The target is an ABM domain-containing protein from Micromonosporaceae.

Target sequence: MARRAATATGPGAPRPQPQRAVLTEPARREYSPPYVHSHPGTPPPRAGVTQFATPFLPGRPADPEASTAPPLGILAGMVLEVGLIDVTTGSEDDFATAYRTARELLTDTPGCRSVRMTRGVESPSRFVLLVEWDSVEAHEKNFRASDRFARWRGLIGPYFAQPPRVEHFTDLA

Starting minibinder sequence: MEREFKMVTLMKTKMEGEIRYTVVALDEDGNVYDKRVSKEEAAYYKSLPAVTYMDDTDQDGNI

Structure prediction before any mutation:
């Protein structure tokens, strides 16, 4: 138990929540540009979308690429990522603030359709992240295998009381 | 020279077989900064008490 919370450095002093840090920077020219606030994410789809309920095969026979097609629209119907996150007791508000800063990293990822973070009523230190993706591959390749993931985990990971559990689900219907 | 951050994390990740070290920092205004650092720089950041170190290279399949 404690082992999971231990930091790489001193024993007995895991950081239940991040501390302010003062860094001495050698030169400012070497930073990559900061990921400043959100750019507006991808434009949302148009309402009134009409006839382009295209995502579905019936309305679009295999065609184009599809060639290949199948690999895309039909198999890739929305999947829901569910992340169970237990936050170190006492850090919940700081976690929520860090999440609000970090959520654009998800919403700006190609293939991410929506992001919700929820907090337990019976267990206020437990949170459930709900993300709709075009496919598991979009989550894995466009987010987890990208620099966005390092930023995301670097912002919210310090508050985890234990490793989160993440699974993907599809709708019953 | 000296900057104050609300939080600084050193991340070790593995992408396509390559180990990367990234420092991620958050300032008081909510701006996020990151930079990729060398293995030697990572050892320096890892030694700082106020920096959280996280190694995501061992998490097969978990996030």
């Amino acid at each position: 138990m404690a082992r999971r919370a231990a930091t790489a450095t001193g024993p007995g002093a895991p950081r239940p929540q991040p501390q302010r840090a003062v860094l001495t920077e050698p030169a400012r020219r070497e930073y990559s540009p900061p990921y400043v606030h959100s750019h507006p994410g991808t434009p949302p789809p148009r309402a009134g979308v009409t006839q382009f309920a295209t995502p579905f095969l019936p309305g679009r026979p295999a065609d184009p690429e599809a060639s290949t097609a199948p690999p895309l629209g039909i198999l890739a119907g929305m999947v829901l990522e569910v992340g169970l996150i237990d936050v170190t007791t006492g850090s919940e508000d700081d976690f929520a603030t860090a999440y609000r800063t970090a959520r654009e990293l998800l919403t700006d990822t190609p293939g991410c359709r929506s992001v919700r973070m929820t907090r337990g009523v019976e267990s206020p230190s437990r949170f459930v992240l709900l993300v709709e993706w075009d496919s598991v591959e979009a989550h894995e390749k466009n987010f987890r295998a990208s620099d966005r993931f390092a930023r995301w985990r670097g912002l919210i990971g310090p508050y985890f009381a234990q490793p989160p559990r993440v699974e993907h689900f599809t709708d019953l219907a | 020279m000296e900057r104050e951050f609300k939080m600084v994390t050193l991340m070790k990740t593995k992408m396509e077989g390559e180990i990367r070290y990234t420092v991620v920092a958050l300032d008081e205004d909510g701006n996020v900064y990151d930079k990729r650092v060398s293995k030697e720089e990572a050892a320096y950041y890892k030694s700082l008490p106020a920096v959280t170190y996280m190694d995501d290279t061992d998490q097969d399949g978990n996030i």

All structures and binding changes described here were predicted by computer, and none was measured.

## Mutant 1

The binder's Met1 was changed to Gln and Glu4 to Val. Met1 had formed a backbone hydrogen bond with target Glu25, while Glu4 lay against target Val22 and made a salt bridge with target Arg20.

The pair was predicted to be tolerated, and the starting design remained the baseline, the best design so far. Both new residues only grazed the target, but the binder shifted and its far end gained contacts with target Phe149, Ile85 and Pro164, perhaps offsetting the losses.

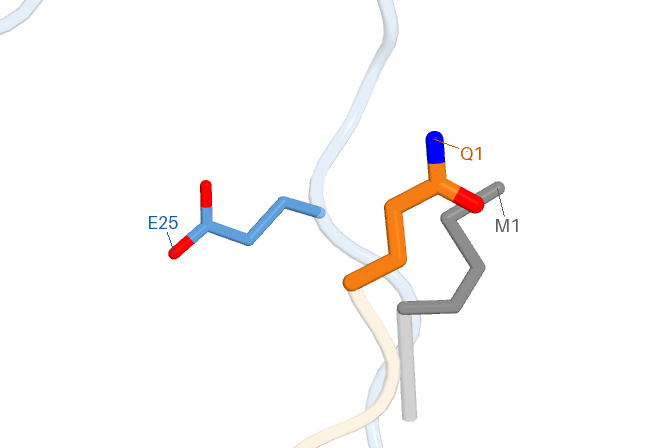
Met1 to Gln near target Glu25, with the old side chain gray, the new one orange and target residues blue. Dashes in these pictures mark polar contacts in a single prediction; the discussion ignores those that don't recur across predictions.

## Mutant 2

Met11, in the binder's first strand, became Phe. The methionine had rested on Arg153 and Gly154 of a target helix.

Predicted affinity fell sharply. No reliable bound arrangement emerged, so the cause is uncertain, but a rigid ring may not fit so close to the helix.

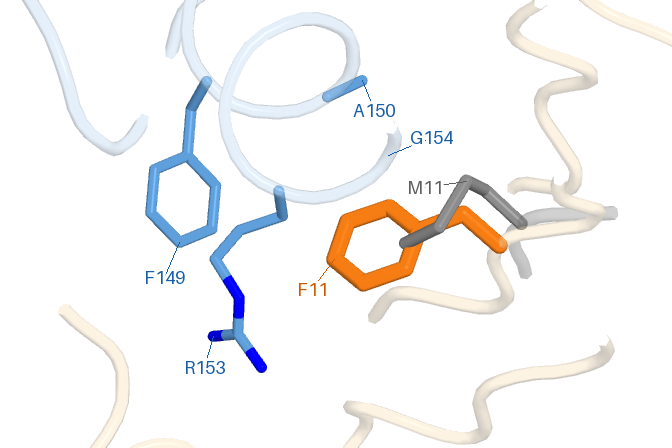
Met11 to Phe, with target Phe149, Ala150, Arg153 and Gly154.

## Mutant 3

The binder's last residue, Ile63, which leaned on target Arg144, was shortened to Val.

Predicted binding was essentially unchanged, and the baseline stood. The binder moved, leaving the valine brushing target His168. The original contact with Arg144 apparently contributed little.

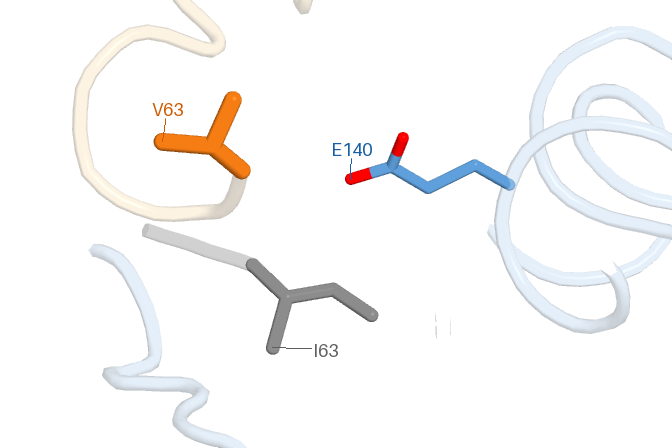
Ile63 to Val near target Glu140, with the old binder laid onto the new pose.

## Mutant 4

This mutant combined Met7 to Lys with Val8 to Ala in the first strand. Met7 had nestled among target Pro18, Leu155, Pro158 and Tyr159, and Val8 had covered target Ala21 and Leu23.

The combination was predicted to be severely damaging. In a shifted pose, Lys7 hydrogen-bonded to Tyr159 but gave up the packing, and Ala8 hardly reached Ala21. One polar bond probably could not replace the lost hydrophobic contact, though either mutation could be responsible.

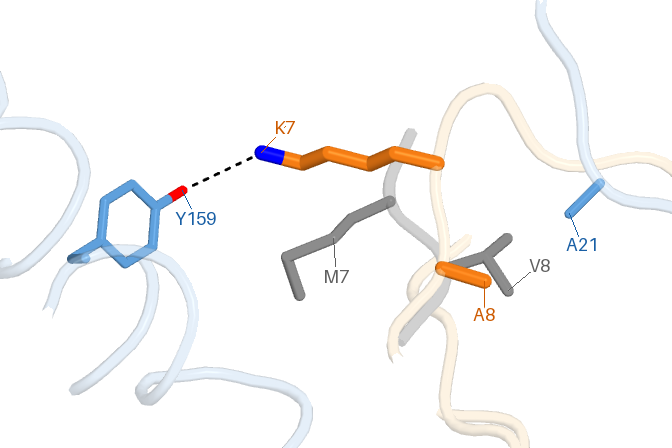
Met7 to Lys and Val8 to Ala, with target Ala21 and Tyr159 and the old binder laid onto the new pose.

## Mutant 5

In the binder's C-terminal tail, Asp58 became Asn and Asn62 became Leu. Neither original residue had any lasting contact with the target.

Predicted affinity rose, and this mutant became the baseline. Asn58 still made no steady contact, but Leu62 packed on target Phe149 and hydrogen-bonded through its backbone to target Arg144. Nearby, binder Gln59 bonded to target Arg153, and binder Ile63 reached target Gly83 and Ile85. A hydrophobic residue at 62 plausibly anchored the tail, although its effect was not separated from the charge removal at 58.

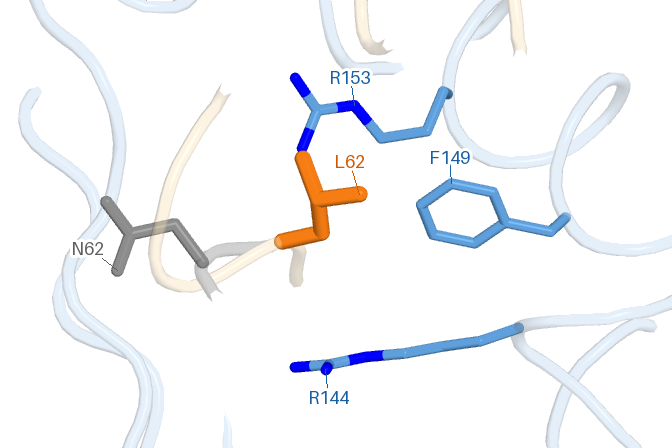
Asn62 to Leu, with target Arg144, Phe149 and Arg153.

## Mutant 6

Binder Arg3 was changed to Tyr and Gly61 to Ser. Arg3 had paired backbone to backbone with target Leu23, while Gly61 skimmed target Arg144, Pro164 and Val166.

The mutant scored below the baseline. The binder shifted, Tyr3 had no steady contact, and Ser61 remained peripheral. Lost strand pairing may explain this, as may a disturbed tail, since binder Ile63 left target Gly83.

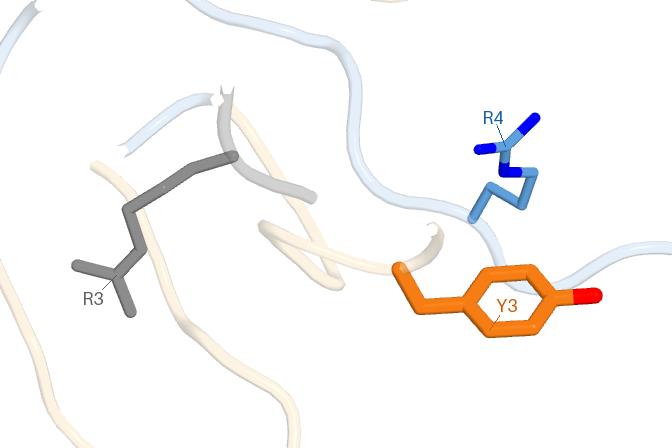
Arg3 to Tyr near target Arg4, with the old binder laid onto the new pose.

## Mutant 7

Next came Met7 to Ala and Gly61 to Ala. Met7 had sat against target Pro18, Leu155 and Pro158, and Gly61 had made only glancing contacts.

Predicted binding was much weaker. The pose changed, with Ala7 just brushing target Pro18 and Gln19, and Ala61 still marginal. A methyl group was probably too short to fill the space at position 7, though replacing the flexible glycine may also have mattered.

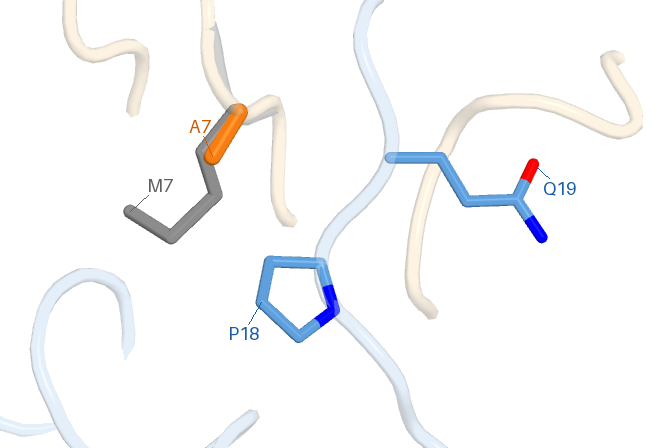
Met7 to Ala, with target Pro18 and Gln19 and the old binder laid onto the new pose.

## Mutant 8

Asp34, in the binder's third strand, became Glu, and Ile63 became Asn. Asp34 had formed a salt bridge with target Arg151. In this baseline, Ile63 lay among target Gly83, Ile85, Leu129, Phe160, Pro164 and Val166, its backbone bonded to target Trp152.

These mutations were expected to hurt badly. Glu34 kept the salt bridge, but in the shifted complex Asn63 lost its hold and binder Leu62 left target Phe149. That points to position 63, where a polar amide would be a poor match for such a greasy pocket.

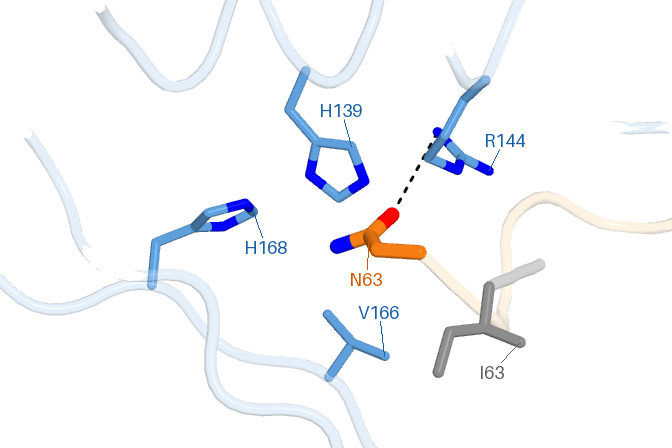
Ile63 to Asn, with target His139, Arg144, Val166 and His168 and the old binder laid onto the new pose.

## Mutant 9

Val51, a binder loop residue in faint contact with target Leu23, was changed to Met.

Predicted affinity fell. Met51 touched Leu23 just as lightly, and the bond from binder Gln59 to target Arg153 disappeared. The contacts offered no convincing explanation for the drop.

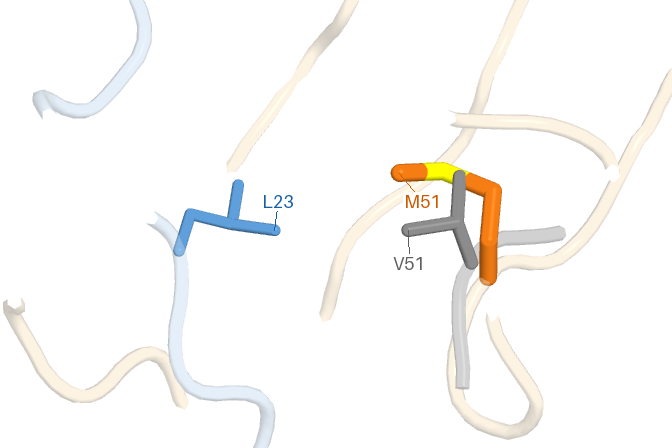
Val51 to Met, with target Leu23.

## Mutant 10

Phe5 was changed to Met and Leu62 to Phe. Phe5 had paired with the backbone of target Ala21 and packed on target Leu23, while Leu62 engaged target Arg144 and Phe149.

The pair was predicted to be damaging. Met5 kept the Leu23 contact without the backbone bond, and Phe62 kept its bond to Arg144 without touching Phe149. The binder shifted, and its Arg3 also came unpaired from Leu23, so both strand and tail may have loosened.

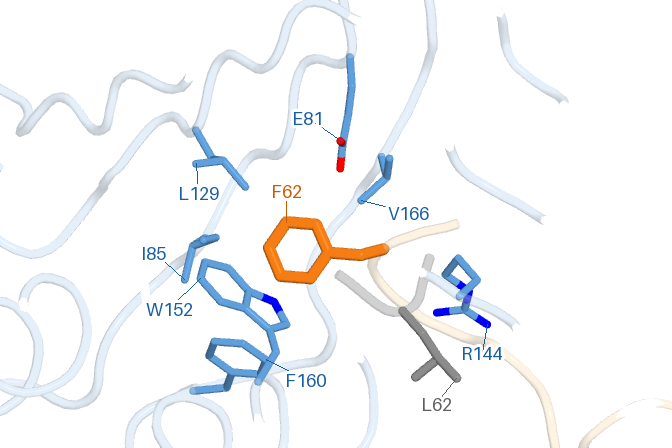
Leu62 to Phe, with target residues including Ile85, Arg144, Trp152 and Phe160.

## Mutant 11

Glu2, which lay on target Val22, became Pro, and Leu62, beside target Arg144 and Phe149, became Val.

Predicted binding was weaker. The binder repositioned, with Pro2 on target Thr24 and Val62 lacking any steady partner. Valine may be too short to anchor the tail, and proline, which has no backbone NH, often suits strands poorly.

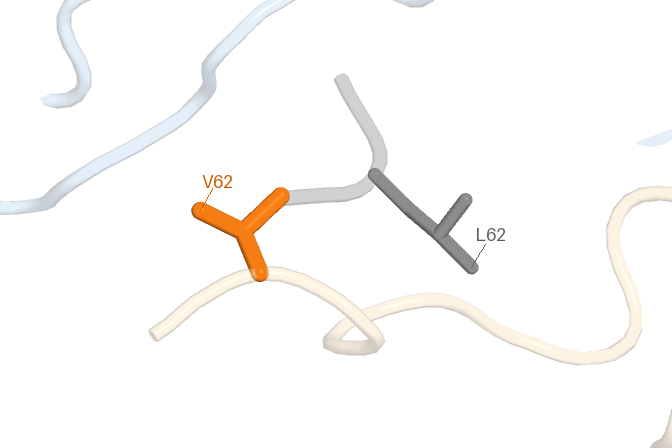
Leu62 to Val, with the old binder laid onto the new pose and no target residue near enough to draw.

## Mutant 12

Phe5 to Tyr was paired with Met54 to Thr. Phe5 had contacted target Ala21 and Leu23, and Met54, in the fourth strand, had covered target Gly157 and Pro158.

This mutant scored below the baseline. Tyr5 preserved the old contacts, whereas Thr54 only grazed target Arg153, and binder Thr9 slipped off Pro158. Lost packing on that stretch of helix seemed the likelier cause.

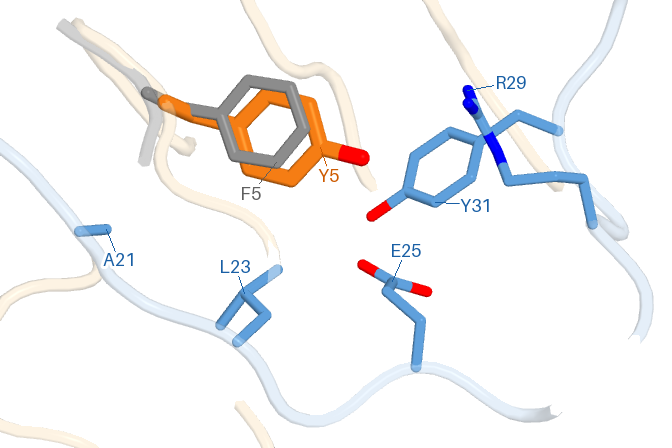
Phe5 to Tyr, with target Ala21, Leu23, Glu25, Arg29 and Tyr31.

## Mutant 13

Val24, in the second strand, became Ile, and Val51 became Met. Val24 had packed against target Arg151, Gly154 and Leu155, while Val51 scarcely reached target Leu23.

The combination was expected to hurt. Ile24 added a contact with target Ala150, but the pose shifted and binder Thr22 lost that same partner. Met51 remained peripheral and had lowered predicted affinity on its own, so the isoleucine cannot be blamed with confidence.

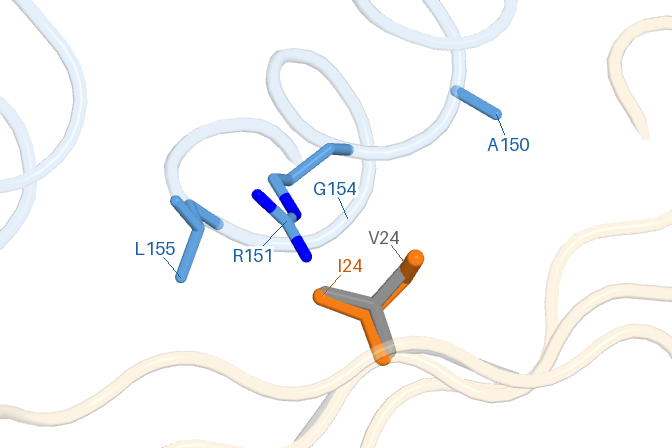
Val24 to Ile, with target Ala150, Arg151, Gly154 and Leu155.

## Mutant 14

Binder Arg3 became Leu and Thr9 became Val. Arg3 had paired with target Leu23, and Thr9 had hydrogen-bonded to the backbone of target Gly154 while packing there and on target Pro158.

Predicted affinity dropped steeply. Val9 still touched Gly154 but had no hydroxyl to bond with it. The binder moved, Leu3 lost the strand pairing, and neighboring residues came away from target Ala21 and Val22. Either lost bond could have helped set the strand's position.

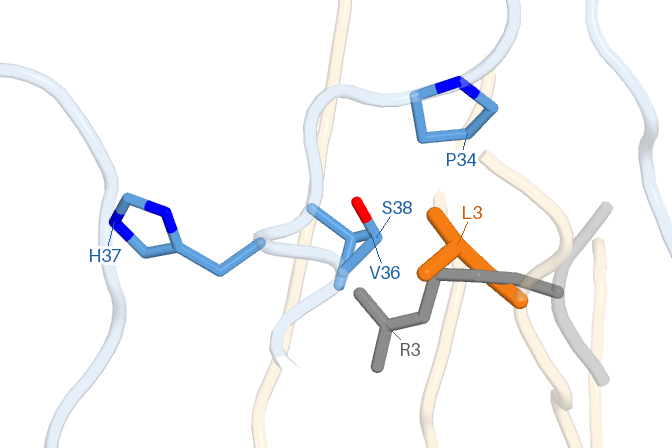
Arg3 to Leu, with target Pro34, Val36, His37 and Ser38 and the old binder laid onto the new pose.

## Mutant 15

Met7, lying among target Pro18, Leu155 and Pro158, was changed to Leu.

This was predicted to be advantageous, and it became the new baseline. Leu7 kept the same partners, so the contacts alone did not explain the gain. Leucine may fill this hydrophobic patch with less flexibility than methionine, while offering the nonpolar bulk that Ala and charged Lys did not supply. The bond from binder Gln59 to target Arg153 vanished here too, suggesting that it was dispensable.

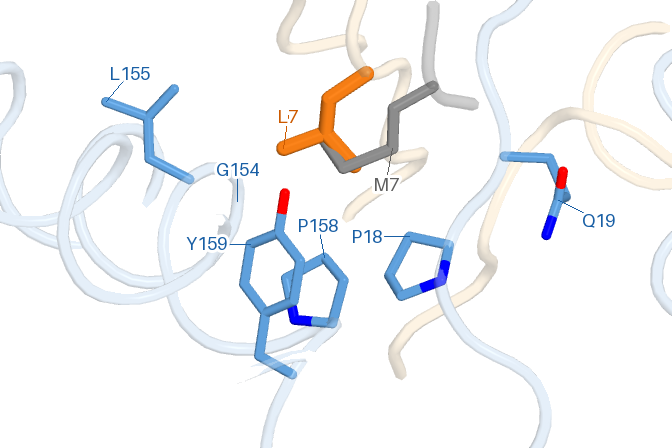
Met7 to Leu, with target residues including Pro18, Leu155, Pro158 and Tyr159.

## Mutant 16

Met11 became Val, and the loop residue Glu28 became Asp. Met11 had rested on target Arg153 and Gly154, and Glu28 had made a salt bridge with target Arg20.

Predicted binding was stronger, and both mutations were carried forward. Asp28 kept the salt bridge, Val11 packed on target Ala150 and Arg153, and a shift brought binder Asp56 against target Phe149 and Arg153. A compact residue at 11 may let the helix sit closer, consistent with the result for Phe, but neither mutation was tested alone.

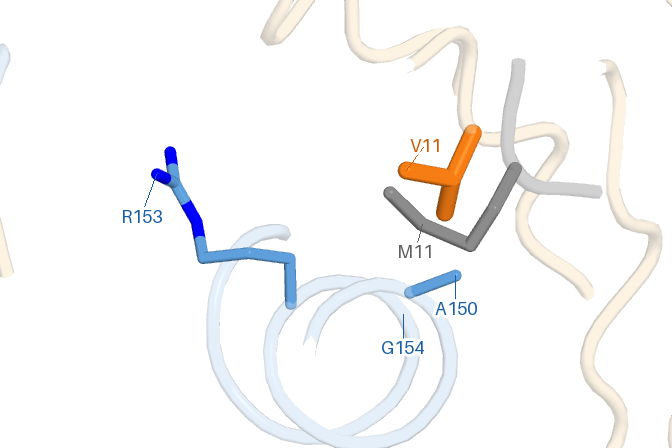
Met11 to Val, with target Ala150, Arg153 and Gly154.

## Mutant 17

Binder Arg3 was changed to Ile and Leu62 to Met. Arg3 had paired with target Leu23, and Leu62 now rested on target Arg144.

The mutant scored level with the baseline, which was retained. Despite a shift, Ile3 preserved the pairing and packed on target Glu25. Met62 bonded through its backbone to Arg144 and reached target Phe149. Position 3 apparently did not need arginine as long as the strands stayed paired.

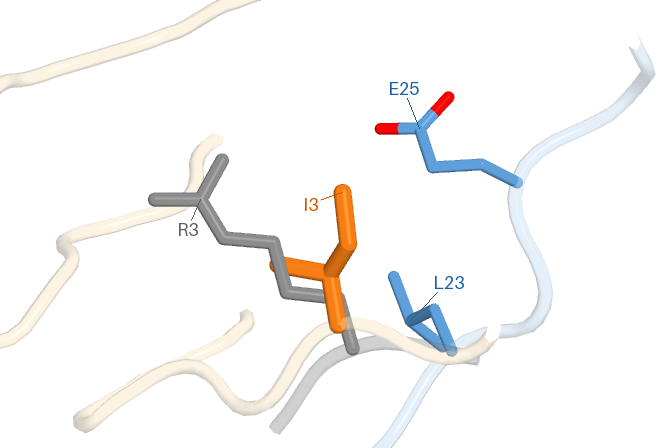
Arg3 to Ile, with target Leu23 and Glu25.

## The final design

Mutant 16 was the best overall, carrying Met7 to Leu, Met11 to Val, Glu28 to Asp, Asp58 to Asn and Asn62 to Leu. Its interface was modelled with confidence, and its predicted binding was far stronger than that of the starting design.

Final sequence: MEREFKLVTLVKTKMEGEIRYTVVALDDDGNVYDKRVSKEEAAYYKSLPAVTYMDDTNQDGLI

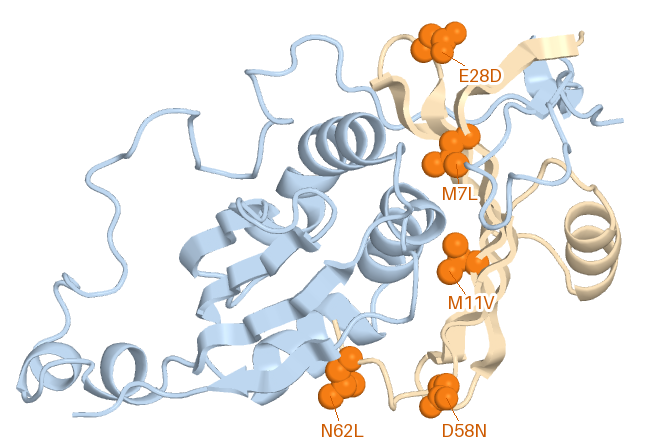
The final complex, with the target pale blue, the binder pale orange and side chains that differ from the start as orange spheres.

## What the target wants

The predictions favored a binder whose positions 1, 3 and 5 paired backbone to backbone with target Glu25, Leu23 and Ala21. Against the target's helical surface, they favored Leu at 7, a compact residue such as Val at 11 and, less certainly, the hydroxyl of Thr9 and the reach of Met54. Acidic residues at binder positions 4, 28, 34 and 56 met target Arg20, Arg151 and Arg153, although their individual worth was not isolated. In the tail, the favored pattern was Leu or Met at 62, beside target Arg144, and hydrophobic Ile at 63, against target Phe160, Pro164 and Val166.

The predictions disfavored Phe at 11 and Met at 51. On the less certain evidence of paired mutations, they also argued against tiny or charged residues at 7, Val or Phe at 62, a polar residue at 63, and changes that unpaired binder positions 3 and 5 from the target strand.